# Helix and loop recognition between a minibinder and a DUF2958 protein

The target is a bacterial DUF2958 domain-containing protein.

Target sequence: MSNHPYEASPYLTGPAYIYITSADGLPSPQQADDDSDAVARVKLFDPNGAWTWYVAGYDPETRIAWGLVDGFEQEYGSIDMAELVAVRGALGLPIERDLYWRPCPLAKCLR

Starting minibinder sequence: RLRYDGPLSFEEAFLILYEERLAGRLDGLTLHIRYRDDDGDIIDEYYDIDADNYREIKSLLHNHREDYDNVIIEIYRND

In silico complex, binder last:
């Protein structure tokens, strides 16, 4: 089984930037929402500001993720990946994936 | 140019990495990060930047932004 990118964002030049792949092993949003021990397997961040997304669930058919959204406040909720991969902040920079991230229970991502 | 003027904000550092990547000029850059660790010691870290590691460098910057206050950032070229 090949590892396939589910969510990616193109740079203006060069290869696409990869956010979520099949190898990340994310359960469905419903399964993650129902799991008190849900694990954030993917962390995304906004280089333009303080926003961070801890992703514990994902459905490639709907492109809806689920997890902890850390913006002005921390809230559990759905994440529309189609919208997120298109975000460009005030500096025009795309959202990034934290490549040092190790899977971590969502409860431990709370501030 | 041998270095960018003065210490950088995190946002400036991210922008420099983005622009230098687009220009194909990542190789030869060094990131210098100075911060105070949890024990109160001043730490200086130096990282070579290139086309293979720049994404890890962006993650490292983000994590220092989250973990420490008063981080001093410099980027310069060793040519």
């Amino acid at each position: 089984m090949s590892n396939h990118p589910y969510e990616a964002s193109p740079y203006l030049t060069g290869p696409a930037y990869i956010y979520i792949t099949s190898a990340d092993g994310l359960p469905s949003p419903q399964q993650a929402d129902d799991d008190s021990d849900a694990v954030a397997r993917v962390k995304l961040f906004d280089p333009n500001g303080a926003w961070t997304w801890y992703v514990a669930g994902y459905d490639p058919e709907t492109r809806i993720a689920w997890g902890l959204v850390d913006g002005f406040e921390q809230e559990y909720g759905s994440i529309d990946m189609a919208e997120l991969v298109a975000v460009r902040g005030a500096l025009g920079l795309p959202i990034e994936r934290d490549l040092y991230w190790r899977p971590c229970p969502l409860a431990k991502c709370l501030r | 140019r041998l270095r960018y003027d003065g210490p950088l904000s995190f946002e400036e550092a991210f922008l420099i990495l983005y622009e230098e990547r687009l220009a194909g000029r990542l190789d030869g850059l060094t990131l210098h990060i100075r911060y105070r660790d949890d024990d109160g010691d001043i730490i200086d870290e130096y990282y070579d930047i290139d086309a293979d590691n720049y994404r890890e460098i962006k993650s490292l910057l983000h994590n220092h932004r989250e973990d420490y206050d008063n981080v001093i950032i410099e980027i310069y070229r060793n040519d």

Every structure and every effect described here comes from computation rather than experiment.

## Helices 1 and 2 against the target's loops

The first design makes two substitutions in the binder, E11I+N63H, and the predicted outcome is an improvement in binding. In helix 1, E11 lies against target N48 and L91, whereas I11 only grazes these residues and P47. In helix 2, N63 hydrogen-bonds to target K43 and D98. H63 keeps the bond to D98 and rests its ring against D98 and Y100. Either the added ring contact or the removal of a charge beside a leucine could help. Both substitutions are carried forward.

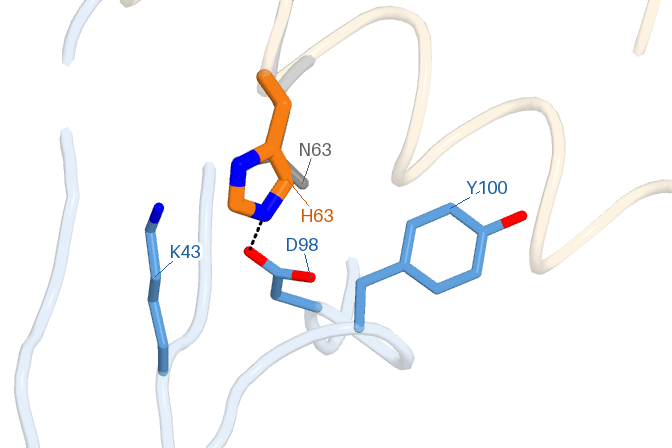
N63H with target K43, D98 and Y100, showing the old side chain in gray, the new one in orange and target residues in blue. Here and below, any dashes link polar atoms that lie close in one sampled model; the text counts only contacts that most of the models share.

Calculations indicate that Y18H favors complex formation. In helix 1, the tyrosine covers target L93 and P94, while the smaller histidine reaches only L93. The contacts therefore do not explain the gain. H18 joins the best design so far.

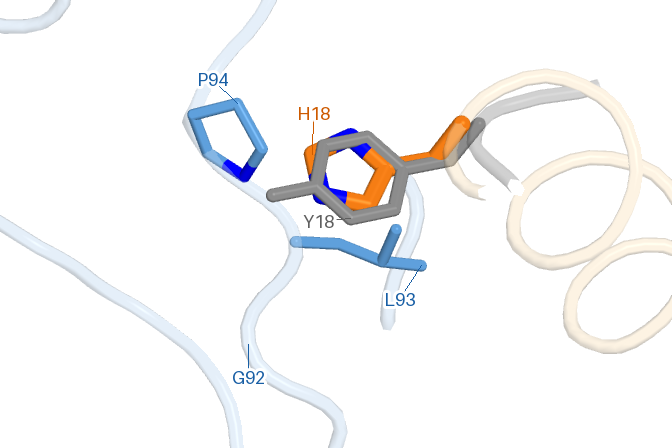
Y18H with target G92, L93 and P94.

The F14Y variant shows poorer predicted binding. Both rings sit against target F45 and P47, so the added hydroxyl brings no new partner to helix 1. Meanwhile, binder R65 loses its hydrogen bonds to the backbone of target D46 and P47, which may account for the decline. F14 stays.

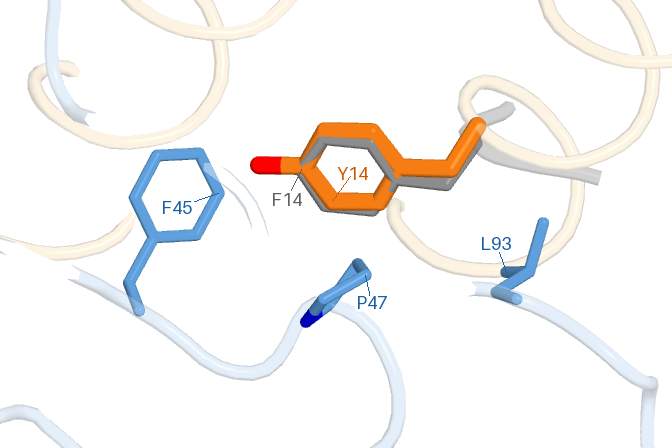
F14Y with target F45, P47 and L93.

With H18Y+R55Q, predicted binding goes down. Y18 regains contact with target P94. In helix 2, however, Q55 touches only target Y17, whereas R55 also lies against P15 and hydrogen-bonds to the backbone of P15 and A16. Losing those bonds without replacement is a plausible cost, as is undoing the earlier gain at position 18. The pair is dropped.

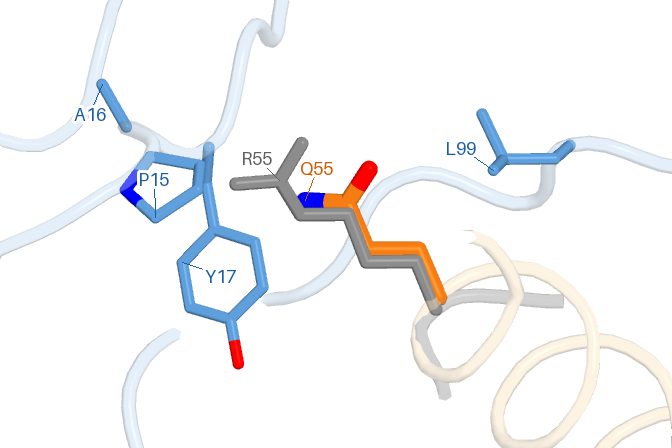
R55Q with target P15, A16, Y17 and L99.

## Helix 2 and the nonpolar contacts of helix 1

The Y54N variant is predicted to be as good a binder as the best design so far. Neither tyrosine nor asparagine makes a lasting contact with the target from this helix 2 position, so in this arrangement there seems little to lose or gain. Y54 is retained.

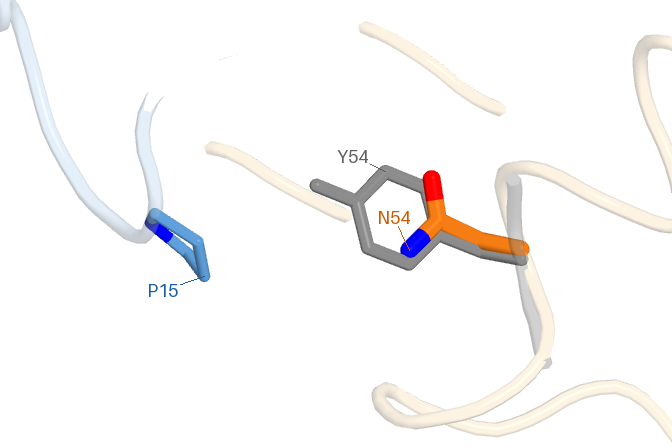
Y54N with target P15.

In the modelled complex, L15K+E56L binds about as favorably as the best design so far. In helix 1, L15 nestles against target L91 and L93, which lysine hardly reaches. In helix 2, leucine meets target L99 and Y100 just as glutamate does. A loss of nonpolar contact at one site might offset a better nonpolar match at the other, or both effects may be small. Neither substitution is kept.

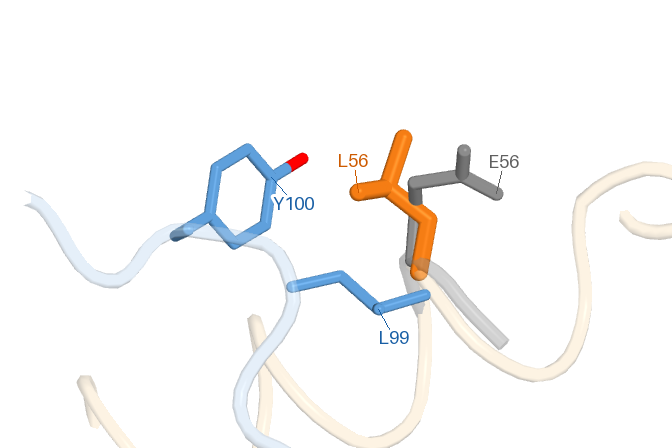
E56L with target L99 and Y100.

The next design introduces F14I+L60F, and the predicted outcome is a steep decline. Beforehand, binder F14 rests on target F45 and P47, and binder L60 on target Y100. The variant cannot be placed reliably on the target, so its contacts are unknown. Replacing a flat ring with a branched chain, or a leucine with a bulkier ring, could spoil the fit. The pair is set aside.

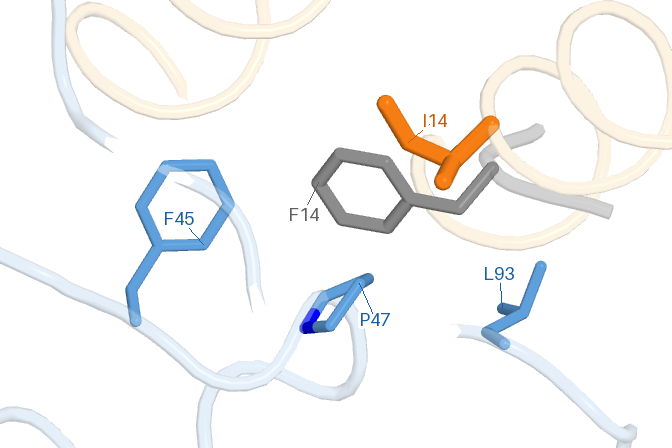
F14I with target F45, P47 and L93.

According to the calculations, R55Q+K58M favors complex formation. Q55 gives up arginine's bonds to the backbone of target P15 and A16, but this time it hydrogen-bonds to the backbone of target I18 and lies against Y17 and L99. M58 stays against target E96 without lysine's salt bridge. Elsewhere, binder R21 settles against target Y11 and bonds to it through its own backbone, while binder F14 loses contact with target F45.

An amide is well suited to pairing with a strand's backbone. Since Q55 makes no such bond in the earlier design with K58, the benefit may depend on the combination. Both substitutions are carried forward.

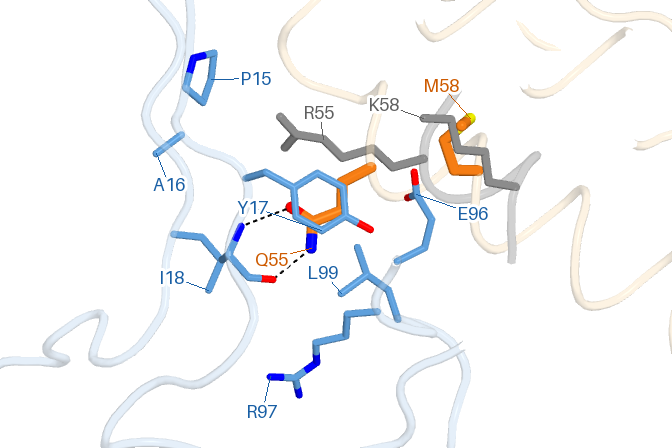
R55Q+K58M with target P15, A16, Y17, I18, E96, R97 and L99.

## Contacts around target Y11, Y17 and P47

The R21T variant shows much poorer predicted binding. From helix 1, R21 lies against target Y11 and makes the backbone hydrogen bond to it. Threonine loses both interactions and merely brushes target G14. As the only substitution in this design, it suggests that a short, branched side chain cannot stand in for arginine's long one. R21 stays.

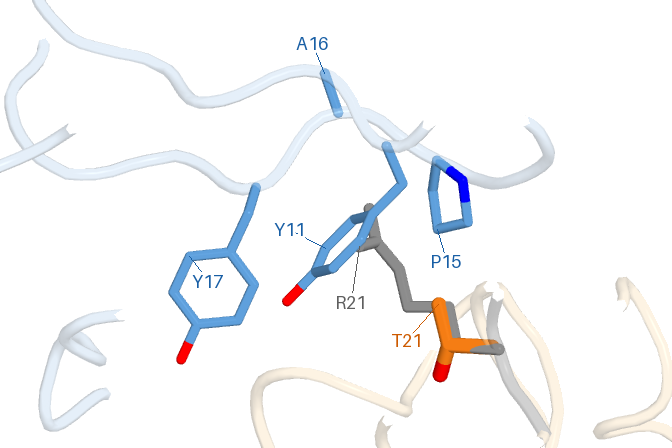
R21T with target Y11, P15, A16 and Y17.

For Y54A+R65L, predicted binding falls sharply. In the best design so far, binder Y54 now rests against target Y17, which alanine scarcely reaches. In helix 2, R65 hydrogen-bonds to the backbone of target P47, a bond that leucine's side chain cannot make. Binder R21 also loses its hold on target Y11. Any of these losses could contribute, and the design is discarded.

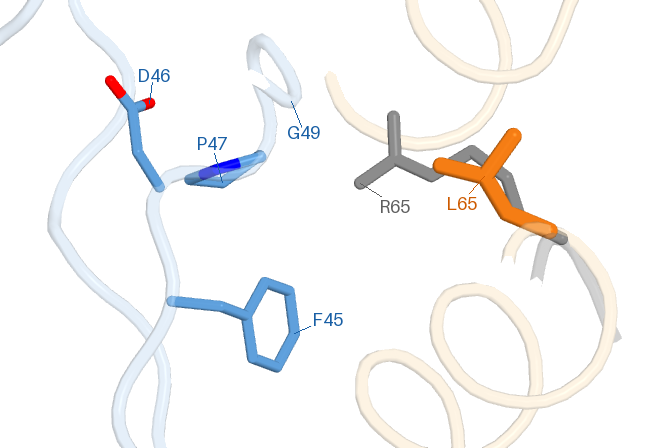
R65L with target F45, D46, P47 and G49.

The Y54H+H63Y variant is expected to be a worse binder than the best design so far. H54 preserves the contact with target Y17 and adds a hydrogen bond to it. Y63, however, has no persistent partner, whereas H63 bonds to target D98 and lies against D98 and Y100. Binder R21 also loses its backbone bond to target Y11. These losses seem to outweigh the new bond, and neither substitution is adopted.

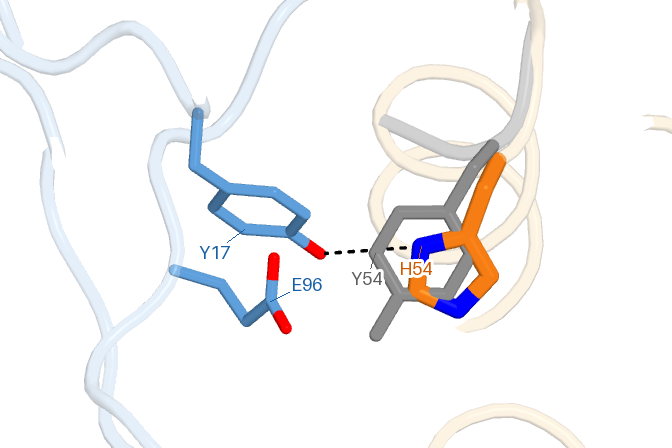
Y54H with target Y17 and E96.

## Helix 1 and the arginines at 21 and 65

In the computed complex, F14Y+H18Y binds more favorably than the best design so far. Y14 keeps phenylalanine's contact with target P47 and extends to L93. Y18 covers target L93 and P94 as histidine does, and it adds a hydrogen bond to target R88.

Each substitution has already appeared in a design with poorer predicted binding, but without these new contacts. The tyrosines may need each other, or the setting provided by Q55 and M58. Both are carried forward.

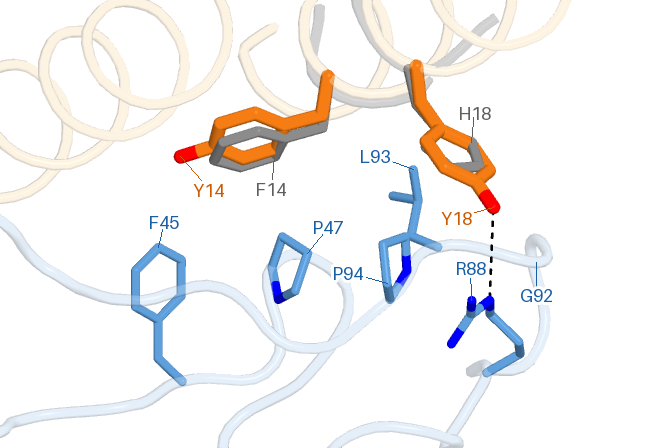
F14Y+H18Y with target F45, P47, R88, G92, L93 and P94.

Two arginines are replaced in R21L+R65M, and the predicted outcome is a large decline. R21 at this stage engages target Y11 and also hydrogen-bonds to the backbone of target P15, while R65 bonds to the backbone of target P47. Neither replacement holds a steady contact. Backbone carbonyls need hydrogen-bond donors, which these nonpolar side chains lack, and this probably contributes to the loss. Both arginines stay.

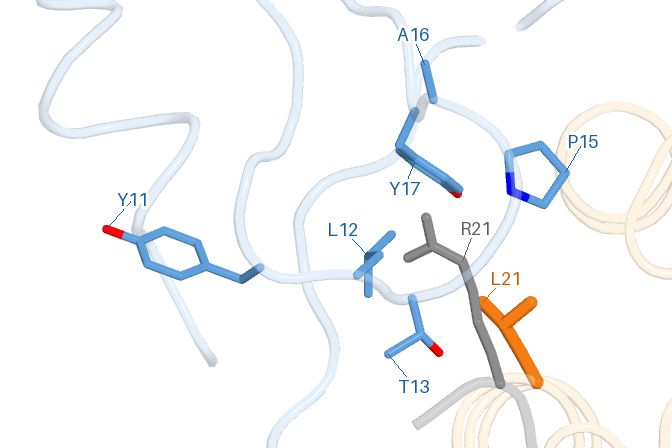
R21L with target Y11, L12, T13, P15, A16 and Y17.

Calculations indicate that R65Y disfavors complex formation. The bond to the backbone of target P47 disappears, and tyrosine finds no stable partner. Binder I11 gains contact with target L91 and L93, but evidently not enough to compensate. This single substitution supports a role for R65 itself, probably as a flexible donor that can reach the loop. R65 is retained.

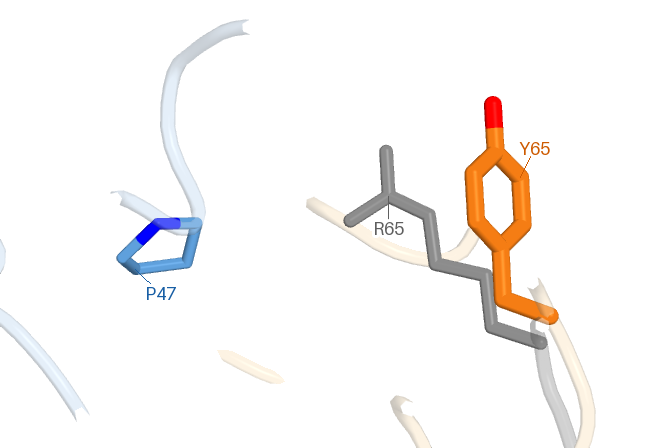
R65Y with target P47.

## The target's loop at R97 to Y100 and the surface around Y17

The R21M+S59N variant shows poorer predicted binding. Methionine only skims target T13, losing arginine's interactions with target Y11 and P15. In helix 2, S59 bonds to the backbone of target L99 and touches L99 and Y100. N59 keeps all of this, adds a bond to the backbone of R97 and meets D98. The loss at position 21 is the likelier cause, though the two effects are not separated. The pair is dropped.

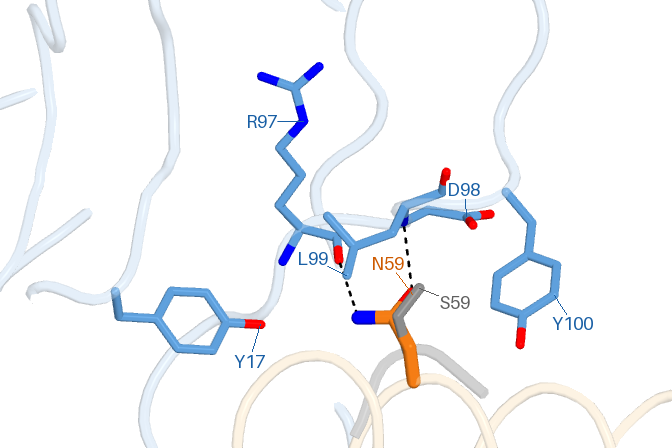
S59N with target Y17, R97, D98, L99 and Y100.

With Y18F+Y54M, predicted binding drops steeply. F18 still covers target L93 and P94 but has no hydroxyl to bond with R88. M54 still touches target Y17, though without an aromatic ring. Binder Y14 also loses target L93, and binder Q55 no longer rests against target I18. The missing hydrogen bond and the altered packing may both matter. The two tyrosines stay.

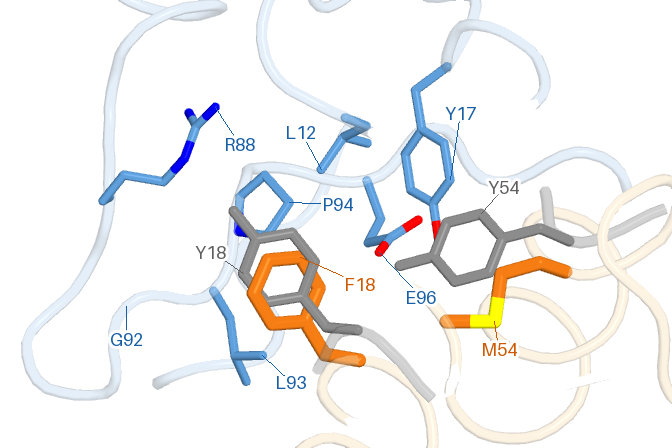
Y18F+Y54M with target L12, Y17, R88, G92, L93, P94 and E96.

The R21K+A51S variant is predicted to be a worse binder than the best design so far. Lysine keeps the positive charge and the contact with target Y11, but the hydrogen bonds to target Y11 and P15 are gone. Position 51, in a binder loop, is only in glancing contact as either alanine or serine. This suggests that length and charge do not fully replace arginine's guanidinium group. Neither substitution is kept.

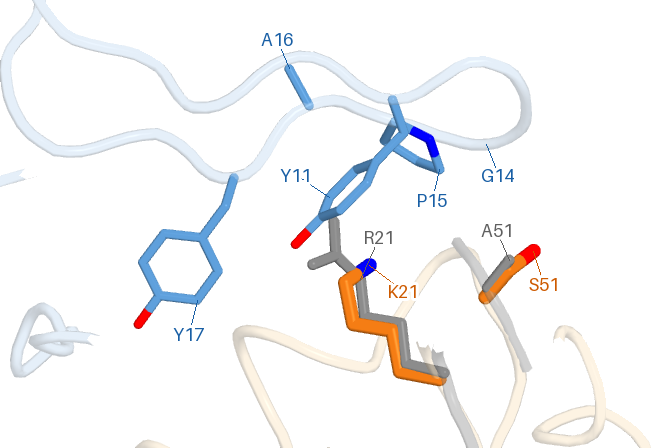
R21K+A51S with target Y11, G14, P15, A16 and Y17.

In the modelled complex, Y18L+S59N binds less favorably than the best design so far. Leucine maintains contact with target L93 and P94 but cannot bond to R88. N59 again adds a bond to the backbone of target R97 and contact with D98, while binder R21 loses its bond to target P15. The result is consistent with a useful hydroxyl at position 18, although a cost from N59 cannot be excluded. The design is set aside.

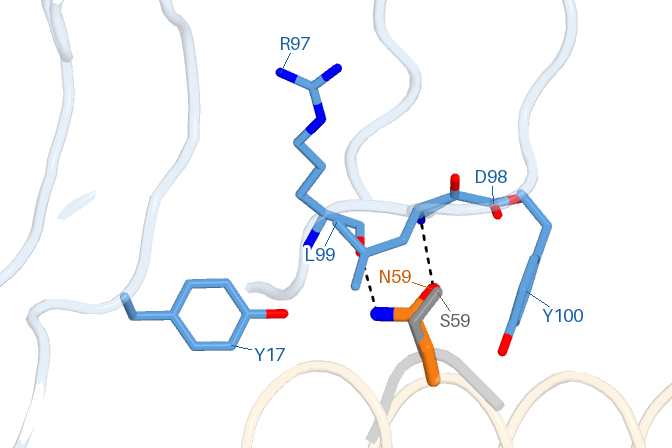
S59N with target Y17, R97, D98, L99 and Y100.

A design with Q55R+M58R places two arginines in helix 2, and the predicted outcome is a large decline. Beforehand, Q55 lies against target Y17 and I18 and bonds to the I18 backbone, while M58 rests on target E96. The variant yields no dependable placement on the target. Earlier designs accommodate R55 beside K58, so crowding between two bulky, like-charged groups is one possible explanation. Q55 and M58 stay.

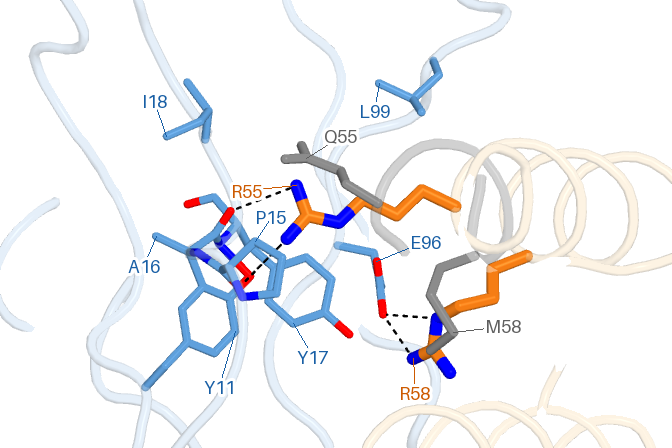
Q55R+M58R with target Y11, P15, A16, Y17, I18, E96 and L99.

## The interface as a whole

The best design overall is the one produced by F14Y+H18Y. It differs from the start by E11I+F14Y+R55Q+K58M+N63H, with position 18 back at tyrosine. Its interface is modelled with confidence, and its predicted binding is far better than that of the starting design.

Final sequence: RLRYDGPLSFIEAYLILYEERLAGRLDGLTLHIRYRDDDGDIIDEYYDIDADNYQEIMSLLHHHREDYDNVIIEIYRND

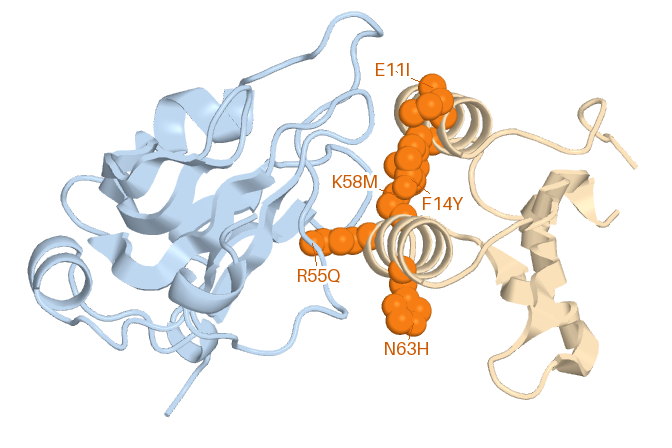
The final complex, with the target in pale blue, the binder in pale orange and the side chains that differ from the start as orange spheres.

On helix 1, the predictions favor Y14, L15 and Y18 over the nonpolar patch formed by target P47, L91, L93 and P94. The tyrosines are favored as a pair, in an arrangement where binder Y18 reaches target R88. Arginine is preferred at binder position 21, against target Y11 and the P15 backbone.

On helix 2, they favor an aromatic Y54 against target Y17, an amide at position 55 bonding to the target's I18 backbone, and an uncharged M58 beside target E96. Binder S59, L60 and H63 meet the loop carrying target L99 and Y100, and R65 donates a hydrogen bond to the target's P47 backbone. Binder H62 on target F45 and the salt bridge from binder E66 to target K43 complete the interface, though neither position is varied.

The predictions argue most directly against shortening R21 to threonine or replacing R65 with tyrosine. With less certainty, because the substitutions come in pairs, they disfavor nonpolar residues at 21 and 65, removing the hydroxyl at 18, tyrosine at 63, isoleucine at 14 with phenylalanine at 60, and arginines at both 55 and 58. Overall, they favor hydrogen-bond donors that reach the target's exposed backbone, supported by rings and nonpolar chains whose value depends on their neighbors.